Target, a DivIVA domain-containing protein from Ruminococcus: MQIRFANIKESLEKEEGGYTERSVLRKLEAYDMFVDFAKDPKTIAAKMLPHLERLRQLPLKRVKGGFFSKYGYSVEQVDRLIEKLDAQIMTALEGK

Starting binder, an antibody Fv: VH: EVQLQQSGTVLARPGTSVKMSCKASGYISPRNIIHWVKQRPGQGLEWIGSILIDKGKANYKQKFKGKAKLTAVTSASTAYMEVNSLTNEDSAVYYCTRSNDGGVIIYWGQGTLVTVSA VL: DIQMTQTTSSLSASLGDRVTIGCRASQDIDEDLNWYQQKPDGAVRLLIYYADRLHSGVPSRFSGSGSGTHFSLTISNLEQEDIGTYFCHQDYTDIETFGSGTKLEIK

This is the structural model for those sequences.
């Protein structure tokens, strides 16, 4: 997990007003764990889906600008990555 | 690697001014913001203000407005702080620091010791 | 300005102990709370940022928690090298503020 997210952090671009590192890492760590659970052959989709909904609701927070601009992770890149992970979970849960 | 090299120890008389420097190397961020922090002997850390080196825009804690002046030379990646009308209360170690893109102070200079004595 | 309060000014503990240092903000600062260690020689380093994120190269025995107005730094399995003074710091507002510090000694 740490090795994978270290690589992801290097690939994500920074932008003015982007998402905070804390909120991005928290949400991505949770999504990655759910991908692993969704791929387990013993997993039952109906029992997992309510937990997935709670995961979808974890907030992504923007950095606060002020006297100086602050940078966070690219909104577009993070949103696209979350959508990709969510799709992997839904695909893995099909027929379970 | 980001490094902050500060100018050397200053011995000064009351009523005079001191100007100290902070040279940043290893710059990797489009925003180069240097913060200045005061620490009197046996006391805690006190934030003075910050400056965006590229534009010379500076922000100050109210008690230091008019007392400290932050400037920068962009081409040399060097920030300066001038403290005027020195008194014994100004005897301290002064640190320069640099924040990352998210505004978190990460890098600290070695400090500049200023001693004000008659 | 936001006041940052560390009610414990000094603390003495034994090697291997778990210690917790508290910090309180005078208003809600979300998670914009950082922890710094100042060694006896004056060198300062970042330990924790955004309340609970461990800075690169800092031992995992350091951890942070809290949000809003109440925050803590925990040091597990205390080591000799942990001697120093620990400061909380807020960067929620444009005028940044350090706590008064907690000096940690090993008895």
């Amino acid at each position: 997990m740490q090795i994978r997210f270290a690589n992801i952090k290097e690939s994500l671009e920074k932008e003015e007003g982007g998402y905070t590192e804390r909120s991005v890492l928290r949400k991505l760590e949770a999504y990655d764990m759910f991908v692993d659970f969704a791929k387990d052959p013993k997993t039952i989709a109906a029992k997992m889906l309510p937990h997935l909904e709670r995961l979808r609701q974890l907030p992504l927070k923007r950095v606060k600008g002020g006297f100086f601009s602050k940078y966070g992770y690219s909104v577009e890149q993070v949103d696209r990555l979350i959508e990709k992970l969510d799709a992997q979970i839904m695909t893995a849960l099909e027929g379970k | 690697e980001v490094q902050l090299q500060q100018s050397g120890t200053v011995l000064a008389r009351p009523g005079t001014s001191v100007k100290m420097s902070c040279k940043a190397s290893g710059y990797i961020s489009p925003r180069n913001i240097i913060h200045w922090v005061k620490q009197r002997p046996g006391q805690g850390l006190e934030w003075i203000g910050s400056i965006l080196i590229d534009k010379g825009k500076a922000n100050y804690k109210q008690k230091f407005k008019g007392k400290a002046k932050l400037t920068a030379v962009t081409s040399a990646s060097t920030a300066y702080m001038e403290v005027n009308s020195l008194t014994n209360e100004d005897s301290a170690v002064y640190y320069c620091t640099r924040s990352n893109d998210g505004g978190v102070i990460i890098y600290w200079g070695q400090g500049t010791l200023v001693t004000v004595s008659a | 300005d936001i006041q940052m309060t560390q009610t414990t000014s000094s603390l003495s503990a034994s090697l291997g102990d778990r210690v917790t240092i508290g910090c309180r903000a005078s208003q809600d600062i979300d998670e914009d709370l950082n922890w710094y260690q100042q060694k006896p020689d004056g060198a300062v380093r970042l330990l924790i940022y955004y309340a609970d994120r461990l800075h690169s190269g800092v031992p995992s025995r350091f951890s942070g928690s809290g949000s809003g107005t109440h925050f803590s730094l925990t040091i597990s399995n205390l080591e000799q090298e942990d001697i120093g003074t620990y400061f909380c710091h807020q960067d929620y507002t444009d005028i940044e503020t350090f706590g008064s510090g907690t000096k940690l000694e090993i008895k």

The heavy chain meets an aromatic patch on the target, made of loop residues F67 and F68 and strand residue Y71. The light chain faces a largely basic surface that includes helical R22 and loop residues K61 and K64. Numbering is sequential along each chain, rather than by an antibody scheme.

All structures here, and all verdicts on binding, are computed rather than measured. Each mutant is made from and compared with the working design, the best so far.

Problem. What follows from two light-chain mutations in CDR-L3, Y to H at position 92 and D to E at position 94?

Solution. A large predicted loss of binding, so neither is kept. Light-chain Y92 rests against target K64, while D94 fits against target G66 and F67 and hydrogen-bonds to the F67 backbone. The mutant cannot be placed reliably on the target, so its contacts are unknown, and neither mutation can be blamed alone.

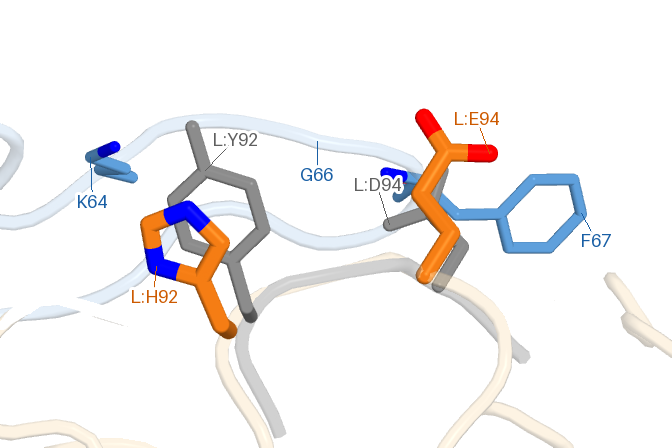
Light-chain Y to H at 92 and D to E at 94 beside target K64, G66 and F67, with old side chains gray, new ones orange and target residues blue. Only one of the repeated predictions is pictured each time, with dashes for its possible hydrogen bonds; the description keeps to bonds found in a majority of the models.

Problem. How does D to L at light-chain position 52, in CDR-L2, fare?

Solution. It is predicted to diminish binding and is dropped. D52 forms a salt bridge with target R22, which leucine cannot do. Losing that charge pair is a plausible cause, though the mutant's pose is too uncertain to confirm it.

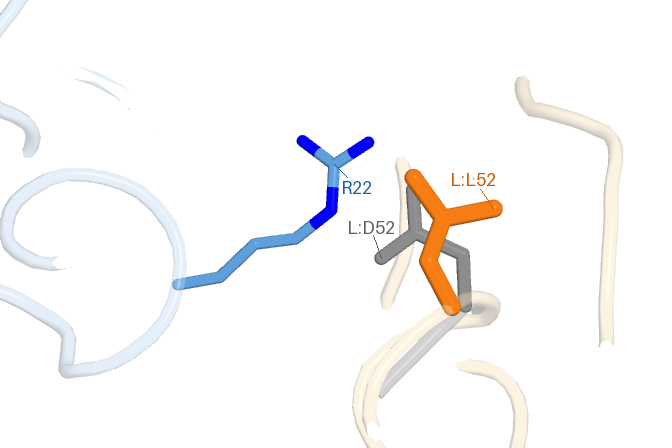
Light-chain D to L at 52, with target R22.

Problem. What does G to E at heavy-chain position 102, in CDR-H3, do?

Solution. It gives a predicted gain, and this mutant becomes the working design. Glycine only grazes target K70 and Y71, whereas glutamate reaches T20 and V63 and hydrogen-bonds to the E21 backbone. Heavy-chain D101 also gains a salt bridge with target K14, and light-chain Y50 meets target T20. These additions apparently outweigh two lost light-chain links, the E31 salt bridge to target R22 and the D91 backbone hydrogen bond to target K70.

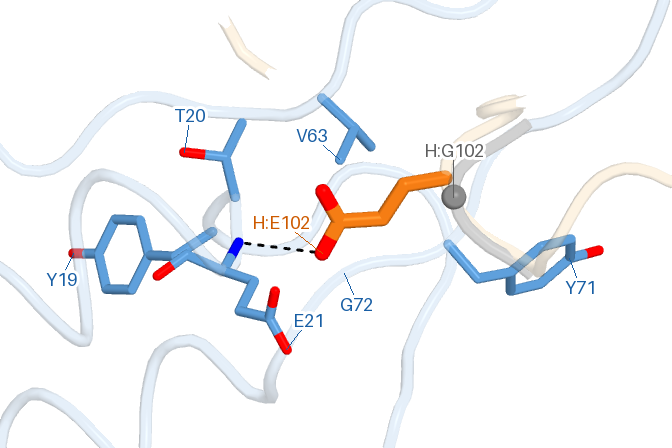
Heavy-chain G to E at 102, with target T20, E21, V63 and Y71.

Problem. What if K to F at heavy-chain position 57 accompanies D to V at light-chain position 94?

Solution. The mutant is expected to be a much weaker binder and is set aside. Both original side chains hydrogen-bond to the backbone of target F67, and heavy-chain K57, in CDR-H2, also lies against F67 and F68. No dependable pose emerges, but neither new side chain can make those bonds, suggesting that this aromatic loop needs polar partners too.

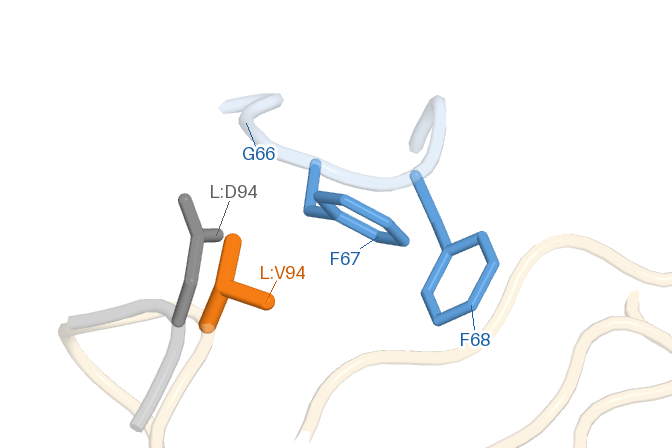
Light-chain D to V at 94, laid onto the earlier design's pose, with target G66, F67 and F68.

Problem. Does P to K at heavy-chain position 30, in CDR-H1, alter binding?

Solution. Predicted binding is about the same, so proline stays. P30 has no consistent contact with the target, while lysine reaches target K14 and Y71. The added contact brings no evident benefit, perhaps because it puts two positive charges near each other.

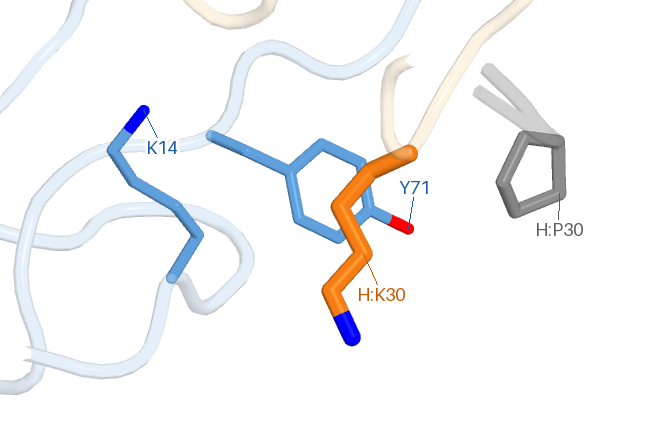
Heavy-chain P to K at 30, with target K14 and Y71 and the old binder laid onto the new pose.

Problem. How do N to M at heavy-chain position 59 and R to N at light-chain position 53 fare together?

Solution. The pair is predicted to boost binding, and both enter the working design. In CDR-H2, N59 touches only target F67, while methionine, flexible and nonpolar, covers F67 and F68. In CDR-L2, R53 lies against target R22 and L25, while asparagine keeps only R22. Target E21 loses a hydrogen bond from light-chain Y49 and sits near the like charge of heavy-chain E102. Better coverage of the rings may explain the gain, but neither mutation is tested alone.

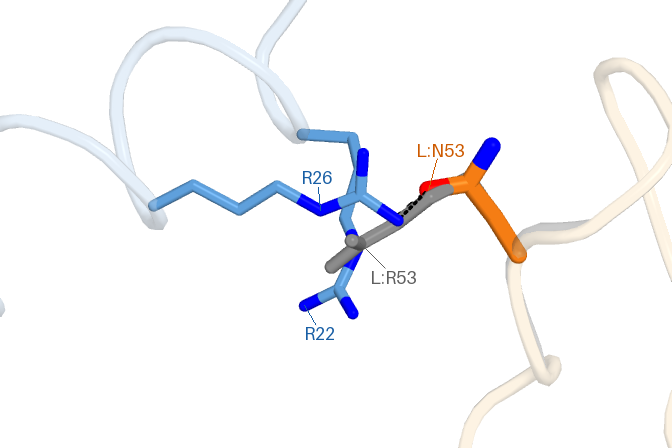
Light-chain R to N at 53, with target R22 and R26 and the old binder laid onto the new pose.

Problem. What comes of N to M at light-chain position 53?

Solution. A predicted gain, which is carried forward. Where asparagine meets only target R22, methionine spans E21, R22 and L25. Its longer nonpolar chain probably suits the leucine and the hydrocarbon stems of the charged helix residues. Among other shifts, target K64 gains a salt bridge with light-chain D32 and loses a hydrogen bond to the backbone of light-chain Y92.

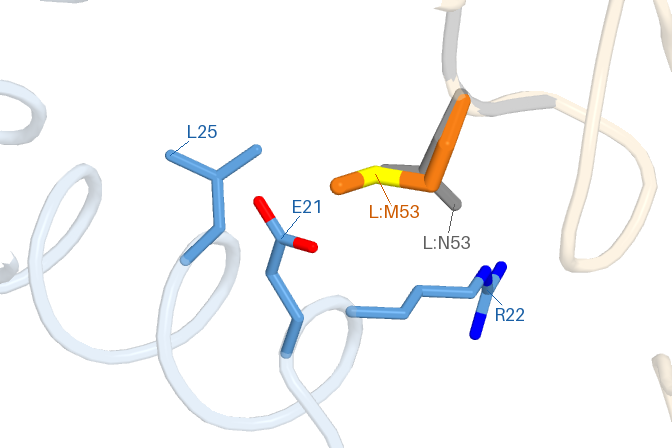
Light-chain N to M at 53, with target E21, R22 and L25 and the old binder laid onto the new pose.

Problem. What is the effect of R to N at heavy-chain position 31, in CDR-H1?

Solution. Little change is predicted, and arginine remains. Both side chains lean on target Y71, so this contact seems not to need a positive charge.

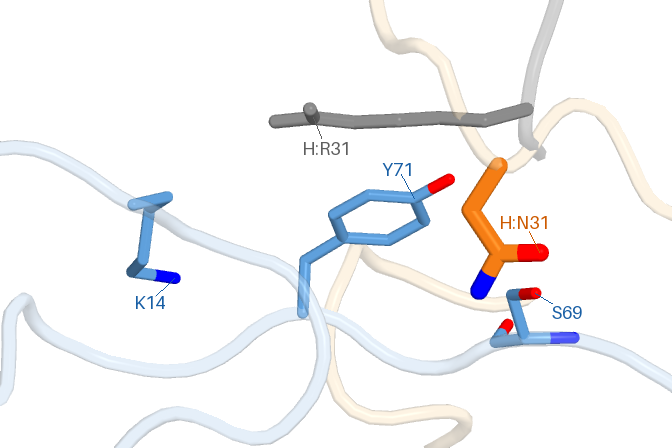
Heavy-chain R to N at 31, with target K14, S69 and Y71.

Problem. What happens with Y to N at light-chain position 50 plus D to W at light-chain position 52?

Solution. They are predicted to diminish binding sharply and are discarded. Y50 lies against target T20 and R22, with its backbone hydrogen-bonded to R22, whereas asparagine scarcely reaches R22. Tryptophan contacts target R22 and L25 but gives up the D52 salt bridge. Light-chain salt bridges to target K61 and K64 also vanish. A poorer hold on R22 is a likely factor, though each mutation's share is unknown.

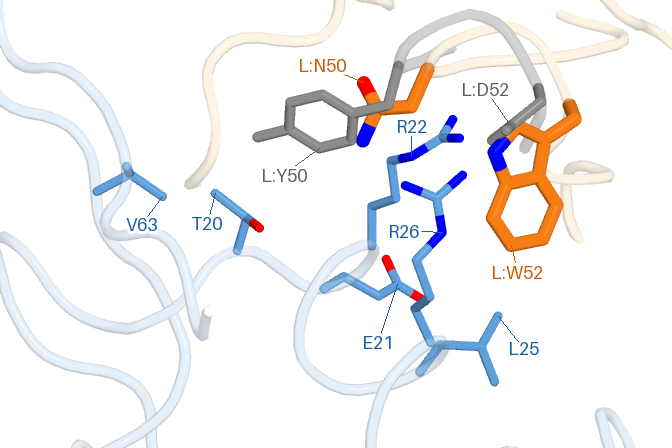
Light-chain Y to N at 50 and D to W at 52, with target T20, R22 and L25.

Problem. How does the design respond to D to W at heavy-chain position 101 with D to V at light-chain position 52?

Solution. The result is a large predicted loss, leaving the working design unchanged. Tryptophan keeps the backbone-to-backbone hydrogen bond with target Y71 and spreads over K14, Y71, G72 and Y73, and valine touches target R22. However, the aspartates' salt bridges to K14 and R22 are both gone. Broader nonpolar contact appears to be a poor substitute for these charge pairs.

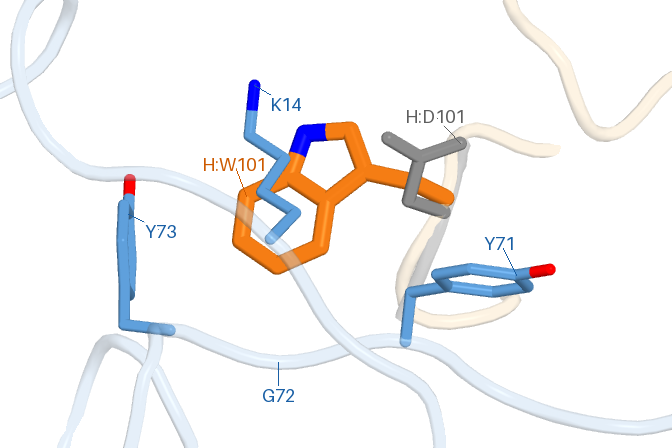
Heavy-chain D to W at 101, with target K14, Y71, G72 and Y73.

Problem. What about D to Y at both heavy-chain position 101 and light-chain position 94?

Solution. A far weaker binder is expected, so both aspartates stay. Heavy-chain Y101 retains the backbone bond to target Y71 but loses the salt bridge to K14. Light-chain Y94 touches more of the target loop, yet bonds to the backbone of G65 instead of F67. Heavy-chain K57 and M59 also lose target F68. The lost charge pair, an altered fit on the loop, or both could be responsible.

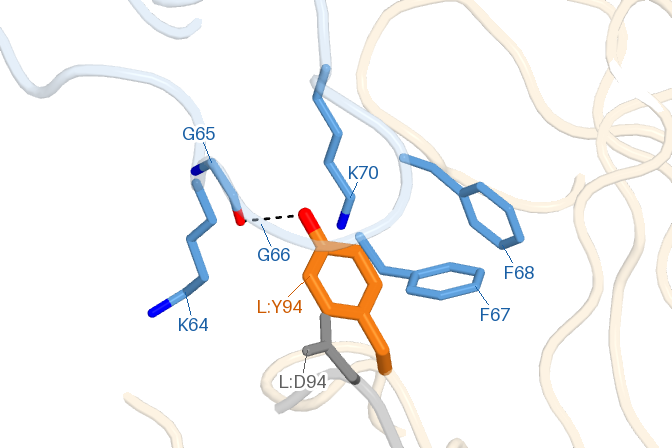
Light-chain D to Y at 94, with target G65, G66, F67 and K70.

Problem. What does E to T at heavy-chain position 102 bring?

Solution. It brings a large predicted loss and is not adopted. Glutamate contacts target T20, E21 and V63 and bonds to the E21 backbone. Threonine merely brushes K70 and Y71, much like the original glycine, and is probably too short to bridge the gap.

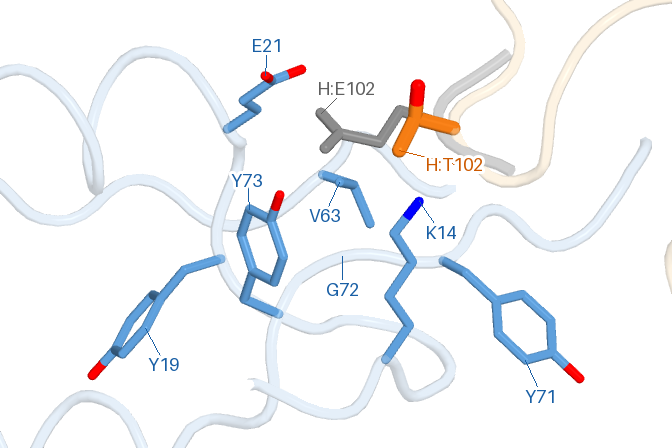
Heavy-chain E to T at 102, with target E21, V63 and Y71.

Problem. How does I to F at heavy-chain position 33, in CDR-H1, compare?

Solution. Binding is predicted to hold roughly steady, and isoleucine is retained. Either residue sits against target F68, and an aromatic ring seems to offer no advantage over a branched hydrophobic group.

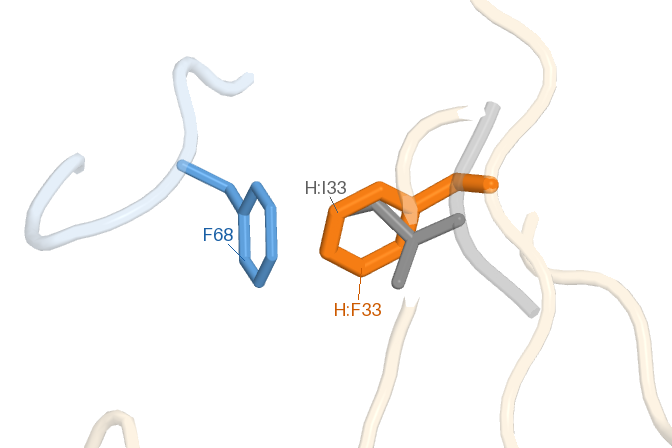
Heavy-chain I to F at 33, with target F68.

Problem. What results from S to L at heavy-chain position 50 together with M to H at light-chain position 53?

Solution. The combination is predicted to diminish binding greatly and is rejected. In CDR-H2, serine touches target F68 and leucine adds F67. However, heavy-chain K57 and M59 lose F68, and K57 also loses its bond to the F67 backbone. Histidine only skims target L25, where methionine covers E21, R22 and L25. Crowding at the loop and poorer coverage of the helix are both plausible causes.

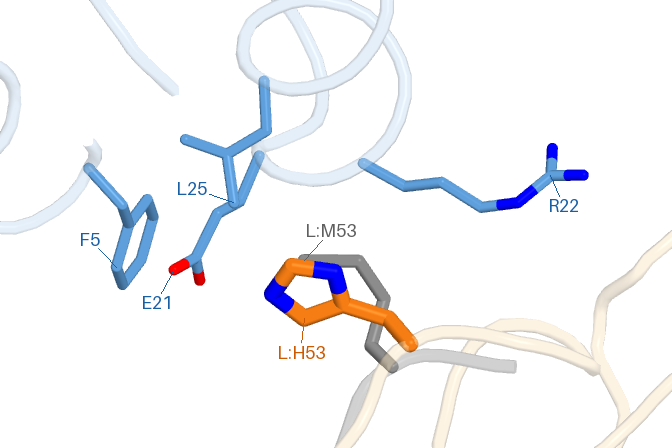
Light-chain M to H at 53, with target F5, E21, R22 and L25.

Problem. How does E to W at heavy-chain position 102 turn out?

Solution. This mutant is expected to be a much weaker binder, so glutamate stays. Tryptophan contacts target K14, E21, Y71, G72 and Y73, but forfeits T20, V63 and the bond to the E21 backbone. Neighbouring heavy-chain D101 loses its contact and backbone bond with target Y71, suggesting that the bulky ring disrupts that pairing.

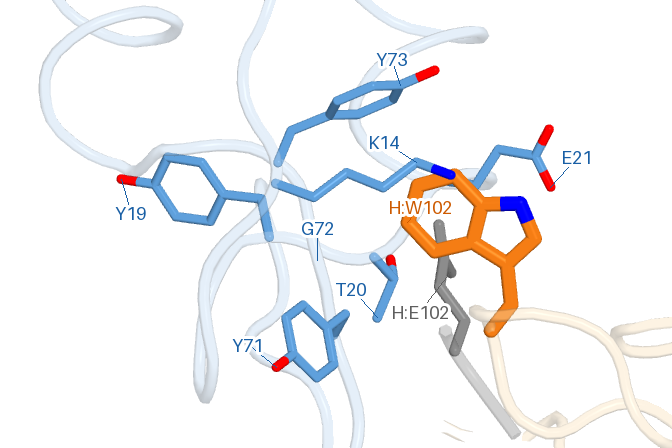
Heavy-chain E to W at 102, with target K14, E21, Y71 and Y73.

Problem. Does R to Y at heavy-chain position 31 shift binding?

Solution. The prediction is essentially unchanged, and the mutation is not kept. Tyrosine rests on target Y71 as arginine and asparagine do, which points to a tolerant position.

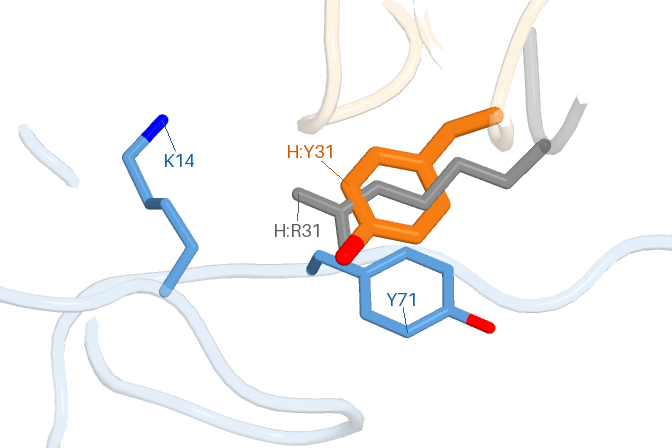
Heavy-chain R to Y at 31, with target K14 and Y71.

The best design overall is the last working design: VH: EVQLQQSGTVLARPGTSVKMSCKASGYISPRNIIHWVKQRPGQGLEWIGSILIDKGKAMYKQKFKGKAKLTAVTSASTAYMEVNSLTNEDSAVYYCTRSNDEGVIIYWGQGTLVTVSA VL: DIQMTQTTSSLSASLGDRVTIGCRASQDIDEDLNWYQQKPDGAVRLLIYYADMLHSGVPSRFSGSGSGTHFSLTISNLEQEDIGTYFCHQDYTDIETFGSGTKLEIK

It carries G to E at heavy-chain position 102, N to M at heavy-chain position 59 and R to M, by way of N, at light-chain position 53. It is expected to be a far stronger binder than the start, and its interface is modelled with confidence.

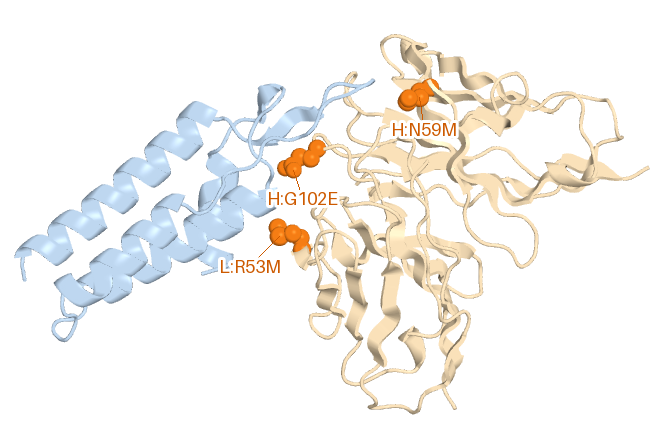
The whole final complex, with the target pale blue, the binder pale orange and side chains that differ from the start as orange spheres.

Against this target, the predictions favor a long, polar side chain at heavy-chain position 102, where glutamate reaches the target's E21 backbone and glycine, threonine and tryptophan all fare worse. They favor methionine at light-chain position 53, lying across target E21, R22 and L25, with light-chain Y50 also against R22. Acidic residues meet the target's positive charges: heavy-chain D101 pairs with K14, and light-chain D52, E31 and D32 pair with R22, K61 and K64 respectively.

At target F67 and F68, the favored arrangement combines nonpolar contact from heavy-chain I33, L52 and M59 with hydrogen bonds to the F67 backbone from heavy-chain K57 and light-chain D94. The evidence for M59, K57, D94, D101 and Y50 comes from paired mutations, so their individual weights are uncertain. Heavy-chain positions 30, 31 and 33 accept the substitutions tried without predicted benefit.

The predictions argue against replacing salt-bridging or backbone-bonding side chains with hydrophobic or bulky aromatic ones, even when the replacement touches more of the target.